# Mutating a nanobody against a CGNR zinc finger protein

The target was a zinc finger CGNR domain-containing protein from Actinomycetes: MSGSAALDLVGTVTWRRADPTELLTGPADLARWLDACADLPDGVTVTPEILGRARDLREAVHRLATDRLAGRAFDPAALAVVNGTARGPGLTVQLDDHGTRRTGDADAVLAELARDAVAVLADRDTPLKECGRPACTRLYLDRSRGARRTWCGMDECGNRVKAAAYRARKKTITGS

The starting binder was a 112-residue nanobody: EVQLVESGGGLVQAGGSLRLSCVASGITIEYRAMAWYRQPPGNERDWVATIHADETVYADSVKGRFTVSRDNAKNTLYLQMNSLEPEDTATYYCWDLLDDIWGQGTLVTVSS

Predicted structure:
């Protein structure tokens, strides 16, 4: 649990400093990932173009997050990608008896993810952290009292095993 | 494997123009976030411009003088540099954000 959809998107590449694993290898992978996101519309159509833009956004957000962690100025190229994506029309929101209903296409979803990234990166009060476990590179927001959290809250030490099992199951499911 | 090859650098007098090319292989640049950076002699790399989808963004120091474009059929990114100044002297690099891949660079020298 990273604390934001944008940081969860960054987490679709695991173990970035060791044996990096890409979890979004095709449009179907991204479509399934979007369906798993609680606050995004179901059944969003993903093209190869949308996948490419999502991966670009992901890497731009990752760069800006690591810049912030390192105390560096934000990279201008990564800023251009995030800000450009965030300028697009976002999801429309409706209220019903069950709460909020969000609707839109893949472009609107990307704009929403970029806006979430802007909000996360602009918020200097909530600590942004990288997991404290060895070789784990997952980013998260520490909303705990006193900012005492030192790891991502998931069993990230097992991510290599879980990522390999995930890839094997995906290949079996997709007919690899 | 992803490769980026810059070309078009050279010696030019102040006020002149030059067009740089970055030929990509192993990726299709049409939707890709791509950027131009430059490294002046003895200095760190400075951002010049970014192209992503239909949008281009420029550093203040080059706005109005430099233009980024791409030719999707040739899988090539261009940097048109006009009204060159001695301060534009640098090795120019293209960069692929997604793969974090840099080209070898091409040297531009602007003489007084």
């Amino acid at each position: 649990m990273s604390g934001s959809a944008a940081l969860d998107l960054v987490g679709t590449v695991t173990w970035r400093r060791a044996d990096p694993t890409e979890l979004l290898t095709g449009p179907a992978d991204l479509a399934r990932w979007l369906d798993a996101c609680a606050d995004l519309p179901d059944g969003v159509t993903v093209t190869p173009e949308i996948l490419g833009r999502a991966r670009d956004l992901r890497e731009a957000v990752h760069r800006l997050a690591t810049d912030r962690l390192a105390g560096r100025a934000f990279d201008p190229a990564a800023l251009a990608v995030v800000n450009g994506t965030a300028r697009g029309p976002g999801l429309t929101v409706q209220l019903d008896d069950h709460g909020t209903r969000r609707t839109g296409d893949a472009d609107a979803v990307l704009a929403e993810l970029a806006r979430d990234a802007v909000a996360v990166l602009a918020d200097r009060d909530t600590p942004l952290k990288e997991c404290g476990r060895p070789a784990c590179t997952r980013l998260y927001l520490d909303r705990s009292r006193g900012a005492r959290r030192t790891w991502c809250g998931m069993d990230e030490c097992g991510n290599r095993v879980k990522a390999a099992a995930y890839r094997a199951r995906k290949k079996t499911i997709t007919g690899s | 494997e992803v490769q980026l090859v810059e070309s078009g650098g050279g010696l030019v007098q102040a006020g002149g123009s030059l067009r740089l090319s970055c030929v990509a292989s192993g990726i299709t640049i049409e939707y890709r976030a791509m950027a131009w950076y430059r490294q002046p002699p003895g200095n760190e790399r400075d951002w010049v411009a970014t192209i992503h989808a239909d949008e281009t963004v420029y550093a203040d120091s080059v706005k109005g003088r430099f233009t980024v474009s791409r030719d999707n059929a040739k899988n090539t990114l261009y940097l048109q540099m006009n009204s060159l100044e001695p301060e534009d002297t640098a090795t120019y690099y293209c960069w692929d954000l997604l793969d974090d891949i840099w080209g070898q660079g091409t040297l531009v020298t602007v003489s007084s």

The site was mostly helical, with a small nonpolar patch bordered by charged residues. Numbering is sequential along each chain rather than by an antibody scheme. The target's P76, A77, A80, V81 and A60 formed the patch, covered by the binder's framework residues Y37 and W47, CDR2 residues T50, H52 and V57, and CDR3 residues W95 and L97. Around it, binder Y37 hydrogen-bonded to target D75, binder A33 made a backbone hydrogen bond to target D56, and binder E55 formed a salt bridge with target R87. Binder Y31 and L98 lay against target E49 and R55, respectively.

All structures and changes in binding were computed, not measured. Each variant was made by mutating the best design so far.

1. V57->F and L98->Y put aromatic rings where the binder had touched target A80 and R55, respectively. The pair was a predicted gain for binding. F57 kept A80 and reached target G84, while Y98 kept R55 and added a hydrogen bond to target E22. Alanine and glycine leave a flat helix surface that probably suited a ring, and tyrosine's hydroxyl can donate to a carboxylate. Either mutation could have been responsible, and both were carried forward.

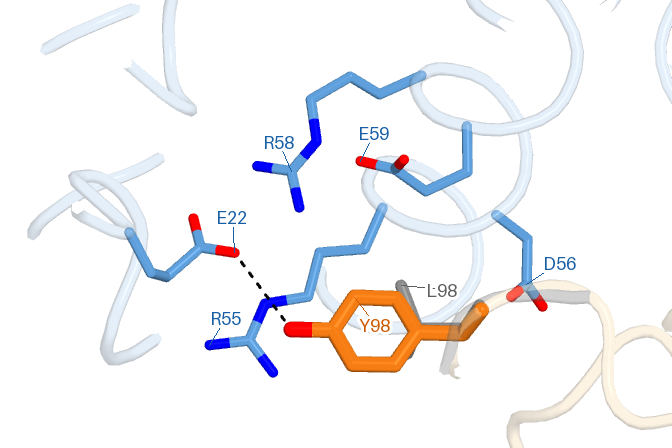
L98->Y is shown with the old side chain in gray, the new one in orange, and target E22, R55, D56, R58 and E59 in blue. These views use one predicted model apiece and draw its polar contacts as dashes; the text counts only contacts that most of the models share.

2. A33->I, A35->L and T50->V added hydrophobicity where the binder had bonded to target D56, grazed A77 and rested on A80, respectively. Basically, they pushed predicted binding far downward. No reliable bound structure emerged. Larger side chains at the two alanine positions may have crowded the interface.

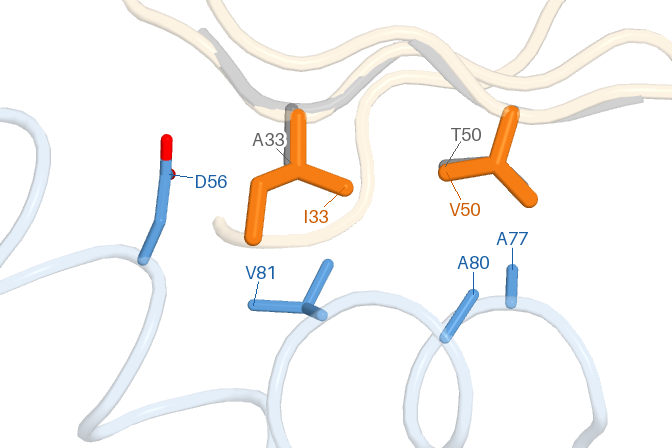
A33->I and T50->V are overlaid on the earlier design's pose, with target D56, A77, A80 and V81.

3. Y31->R, R32->H and H52->L came next. Y31 had lain against target P48 and E49, R32 had brushed D56, and H52 had touched D56 and V81. The prediction flagged a possible large affinity loss. The binder could not be placed with confidence, so lost ring packing at 31 or 52 was only a candidate explanation.

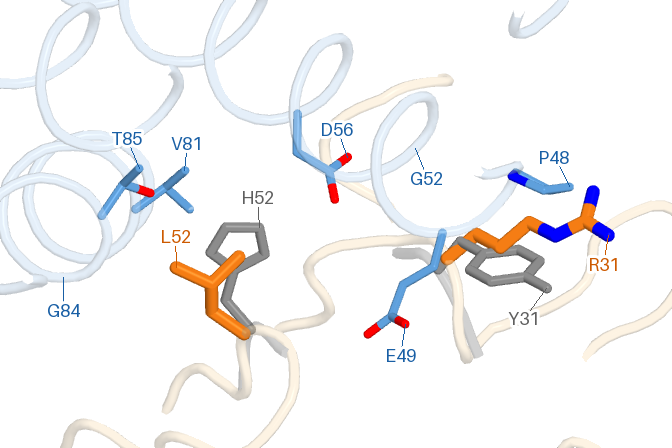
Y31->R and H52->L appear with target P48, E49, D56 and V81.

4. R32->S and A35->D changed residues that only grazed target D56 and A77, while F57->L removed the ring over A80 and G84. In the computational screen, this variant was predicted to weaken binding greatly. Its contacts were uncertain, but partly burying an aspartate beside the nonpolar patch could have been costly.

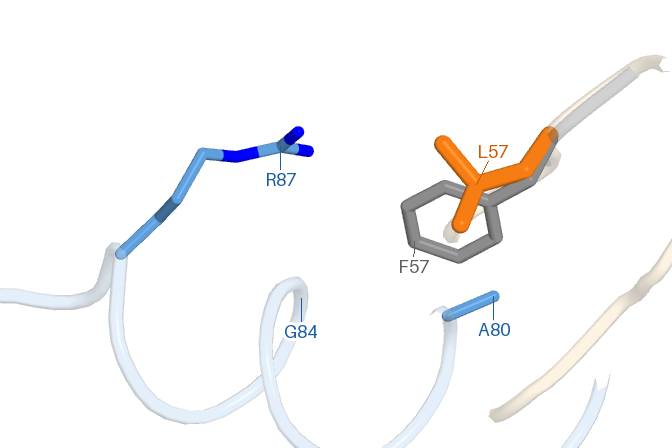
F57->L is overlaid on the earlier design's pose, with target A80, G84 and R87.

5. R32->K kept a positive charge near target D56, and Y98->I replaced the tyrosine that engaged target E22 and R55. Given these mutations, the model expected much diminished binding and offered no dependable pose. Isoleucine's side chain cannot hydrogen-bond to E22, which may have contributed.

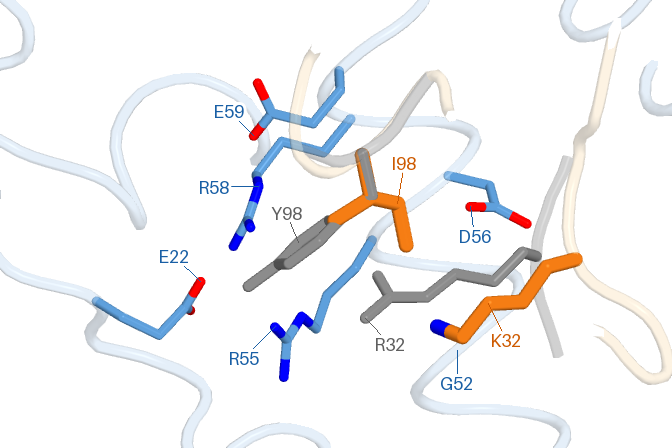
Y98->I and R32->K appear with target E22, R55 and D56.

6. R32->P and T50->S altered residues beside target D56 and A80, while Y98->L restored the starting leucine in place of the partner of target E22 and R55. Together they were a large predicted loss for binding, with no trustworthy pose. Since leucine had been accommodated at the start, proline's backbone constraint or the loss of threonine's methyl group may have added to the cost.

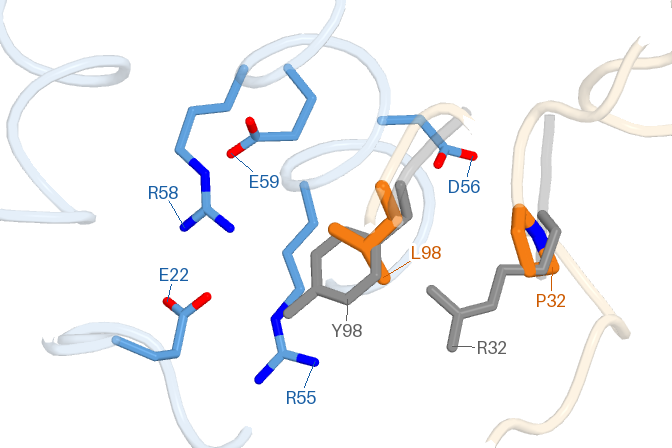
Y98->L and R32->P appear with target E22, R55, D56 and E59.

7. Y31->L, T50->P and Y98->R replaced the residues on target P48 and E49, on A80, and on E22 and R55, respectively. In short, they drove computed binding sharply down. The complex was poorly defined. Proline may have distorted the binder's strand, and arginine, though complementary to target E22, risked repulsion from R55.

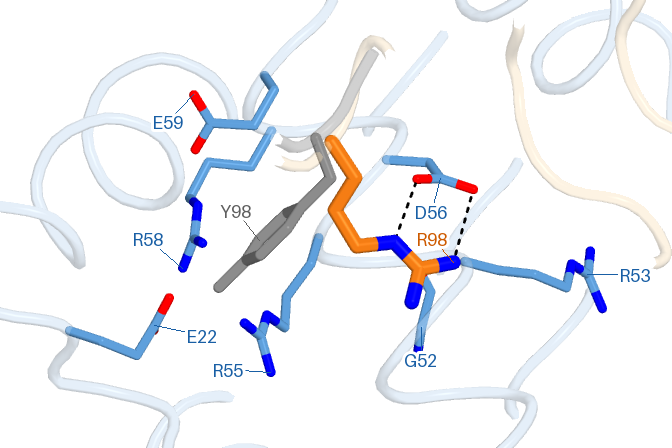
Y98->R appears with target E22, R55, D56, R58 and E59.

8. E30->R reversed the charge of a residue with no steady target contact, while R32->H and A53->S changed residues that skimmed target D56 and R53. The prediction flagged a possible affinity gain. Binder R30 formed a salt bridge with target E49, binder S53 lay against target R53 and hydrogen-bonded to it, and H32 still only skimmed D56. Better polar matching at the edge of the site was the likely reason, though no mutation was tested alone. All three were carried forward in the new best design so far.

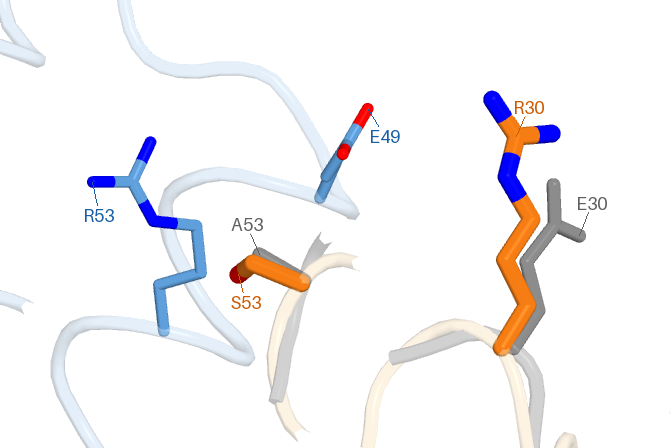
A53->S and E30->R appear with target E49 and R53.

9. A33->R, H52->E and F57->Q placed charged or polar groups where the binder had met target D56, D56 and V81, and A80 and G84, respectively. The screen predicted much weaker binding and left the pose unresolved. Arginine may not have fitted alanine's space, and glutamate may have been repelled by D56.

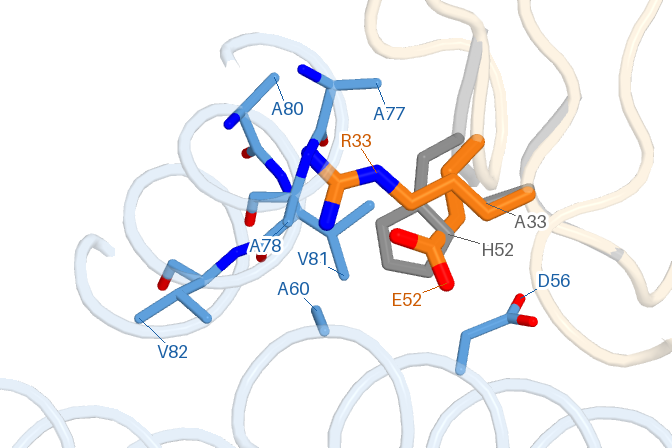
A33->R and H52->E are overlaid on the earlier design's pose, with target D56, A60, A77 and V81.

10. Y31->F removed a hydroxyl from the ring on target P48 and E49, and L97->Y enlarged a residue nestled among target D56, E59, A60 and V81. Given this pair, the model expected greatly reduced binding. No convincing pose was found. Tyrosine was plausibly too bulky for leucine's niche, but Y31->F could also have mattered.

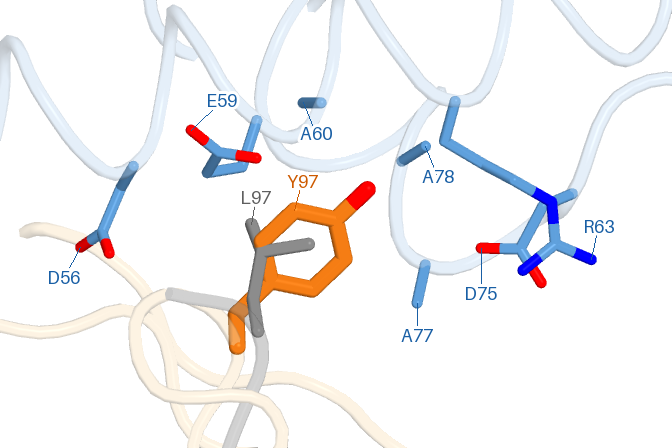
L97->Y appears with target D56, E59, A60 and R63.

11. Y31->L and L97->Q again replaced the ring on target P48 and E49 and the leucine among D56, E59, A60 and V81. They were a heavy computed loss for binding, and the new contacts could not be read reliably. Glutamine is close to leucine in size, so any cost at 97 more likely came from putting a polar amide against nonpolar surface.

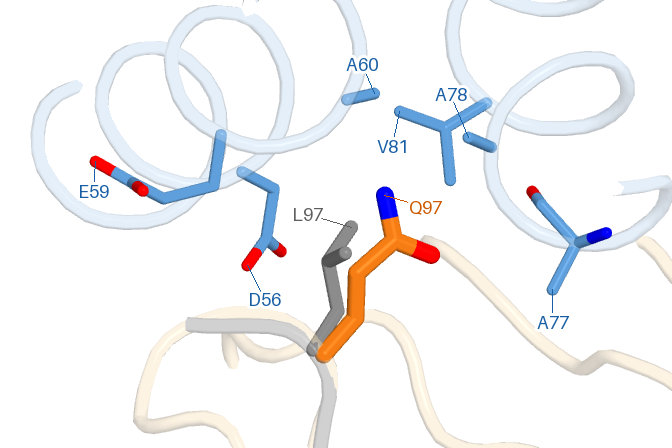
L97->Q is overlaid on the earlier design's pose, with target D56, E59, A60 and V81.

12. A33->V and H52->F enlarged two neighbors of target D56, the second of which also touched V81. Basically, they sent predicted binding steeply downward, with no settled pose. Every variant that enlarged A33 had fared badly, suggesting little room beside its backbone hydrogen bond, although each carried other mutations.

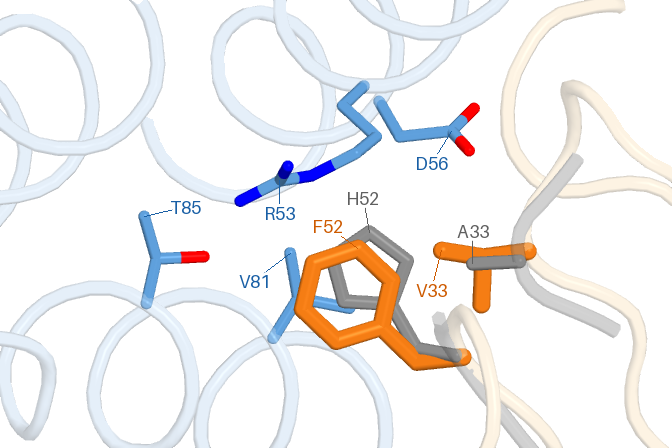
H52->F and A33->V appear with target R53, D56, V81 and T85.

13. S53->A removed the hydroxyl bonded to target R53, F57->Y added one to the ring over A80 and G84, and L97->S shortened the residue among D56, E59, A60 and V81. The model flagged a possible major affinity loss and could not position the binder securely. Alanine at 53 had served in earlier designs, so lost leucine packing or the added hydroxyl at 57 seemed the stronger suspects.

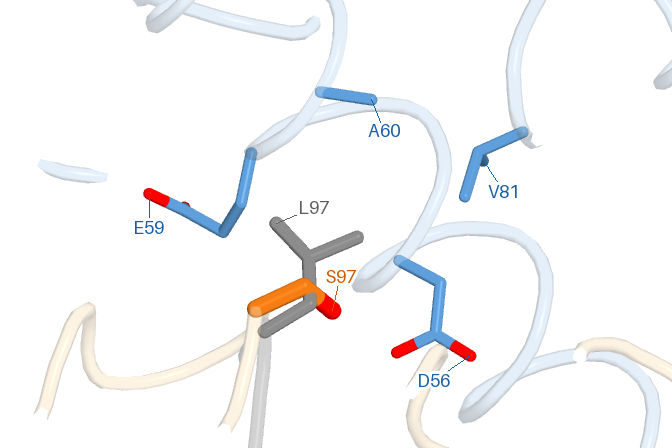
L97->S appears with target D56, E59, A60 and V81.

14. Y31->F trimmed the tyrosine on target P48 and E49, and T50->N replaced the threonine on A80. In the screen, the pair was predicted to weaken binding severely. F31 kept the same partners, while N50 left A80 to rest on target A77 and hydrogen-bond to its backbone. These contacts did not readily explain so large a drop. Burying an amide or losing the tyrosine hydroxyl may have cost more than the new bond returned.

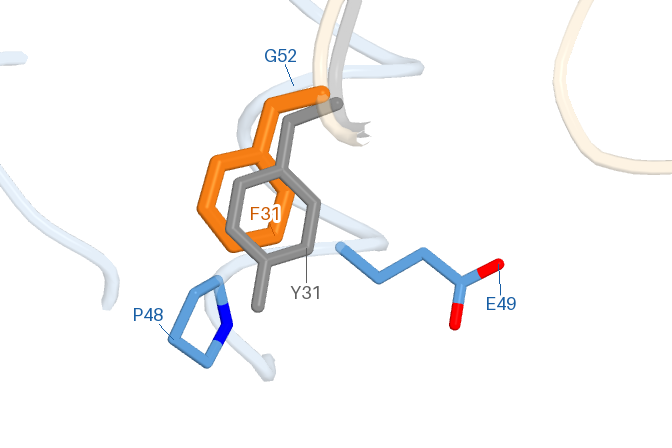
Y31->F appears with target P48, E49 and G52.

15. R30->K, Y31->W and Y98->F stayed within chemical families, replacing the partners of target E49, of P48 and E49, and of E22 and R55, respectively. Given these mutations, the model expected far poorer binding, and the pose was uncertain. Phenylalanine lacks the hydroxyl for E22, tryptophan is bulkier, and lysine has less reach than arginine, so any could have contributed.

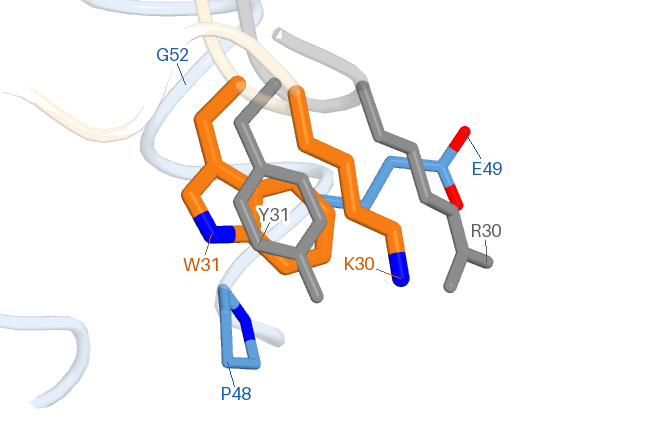
Y31->W and R30->K appear with target P48, E49 and G52.

16. Y31->F altered the ring on target P48 and E49, while L97->P and Y98->N replaced the CDR3 pair spanning target E22, R55, D56, E59, A60 and V81. The set was a large predicted loss for binding. No clear bound arrangement emerged, but proline may have reshaped the loop while both CDR3 mutations removed packing surface.

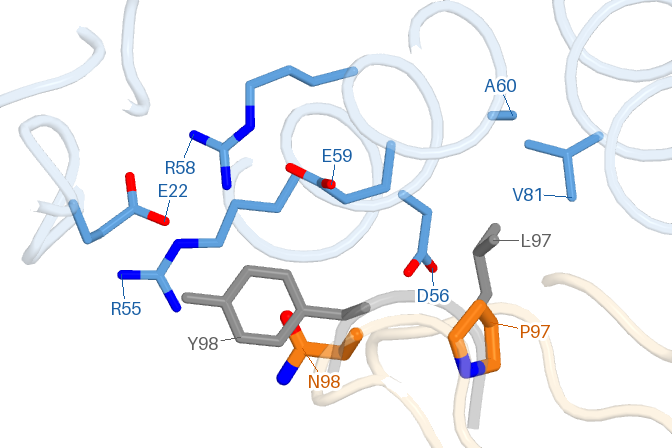
Y98->N and L97->P are overlaid on the earlier design's pose, with target E22, R55, D56, A60 and V81.

17. F57->H put a smaller, more polar ring over target A80 and G84, and Y98->G removed the side chain on E22 and R55. In effect, they pushed modelled binding a long way down. H57 kept only A80, and G98 merely brushed target R55, D56, R58 and E59. Elsewhere, binder T50 lost target A80, and L97 exchanged V81 for A77 and A78. This suggested that the interface had shifted as well as losing direct contacts.

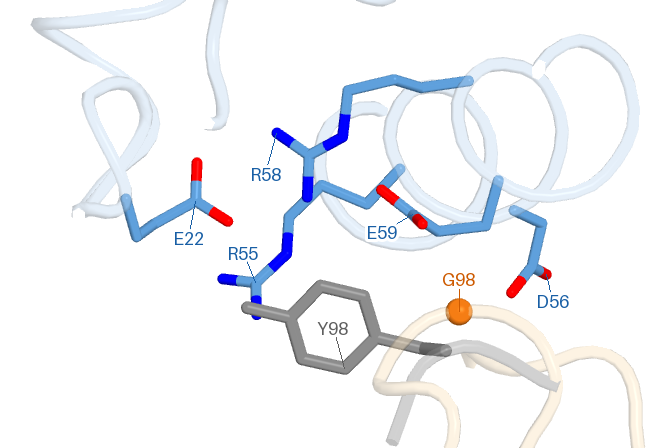
Y98->G appears with target E22, R55, D56, R58 and E59.

18. Y31->F, H52->R and Y98->Q changed the residues on target P48 and E49, on D56 and V81, and on E22 and R55, respectively. The screen predicted far weaker binding, without a reliable structure. Although arginine could in principle pair with D56, it may have been too long here, and glutamine offered no ring to lay against R55.

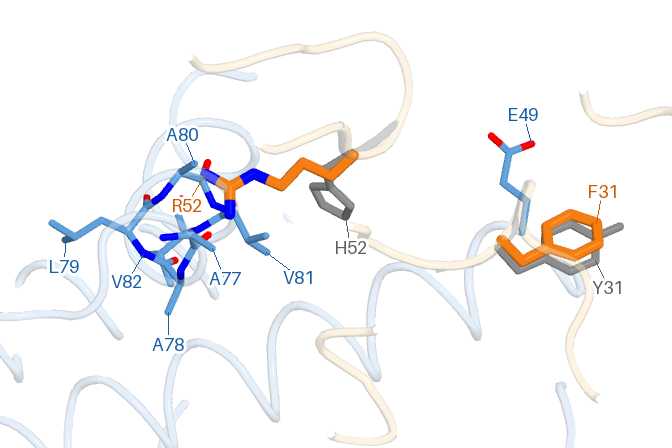
H52->R and Y31->F are overlaid on the earlier design's pose, with target E49, A77, A80 and V81.

The best design overall was variant 8, which combined E30->R, R32->H and A53->S with V57->F and L98->Y from variant 1. Its interface was confidently modelled, and its predicted binding was far better than that of the start.

Its sequence was: EVQLVESGGGLVQAGGSLRLSCVASGITIRYHAMAWYRQPPGNERDWVATIHSDETFYADSVKGRFTVSRDNAKNTLYLQMNSLEPEDTATYYCWDLYDDIWGQGTLVTVSS

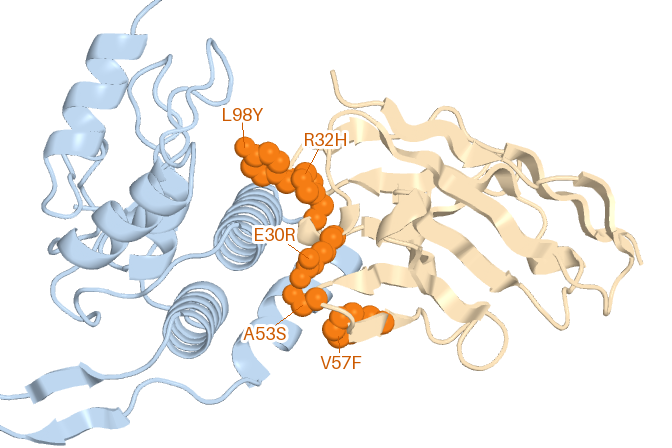
The whole final complex is shown with the target in pale blue, the binder in pale orange, and the side chains that differ from the start as orange spheres.

The predictions favored a binder that closely covered the target's nonpolar patch. Binder Y37, W47 and W95 supplied aromatic surface around target P76 and A77, T50 and F57 covered A80 with the ring extending to G84, and H52 and a medium-sized hydrophobic L97 met V81. A small residue at binder position 33 appeared to suit the backbone hydrogen bond to target D56.

Around the patch, they favored complementary polar partners: binder R30 for target E49, a small hydroxyl side chain at 53 for target R53, and tyrosine at 98 for target E22 and R55. Binder Y31 stayed on target P48 and E49. The bonds from binder Y37 to target D75 and from binder E55 to target R87 persisted, but were never tested by mutation.

The predictions disfavored variants that enlarged binder A33 or A35, introduced proline, or replaced Y31, T50, H52, F57, L97 or Y98, even with similar residues. Because mutations always came in groups, these cautions apply to combinations and do not prove any one residue essential. The favored approach was to keep the central packing intact and add matching contacts at its edges.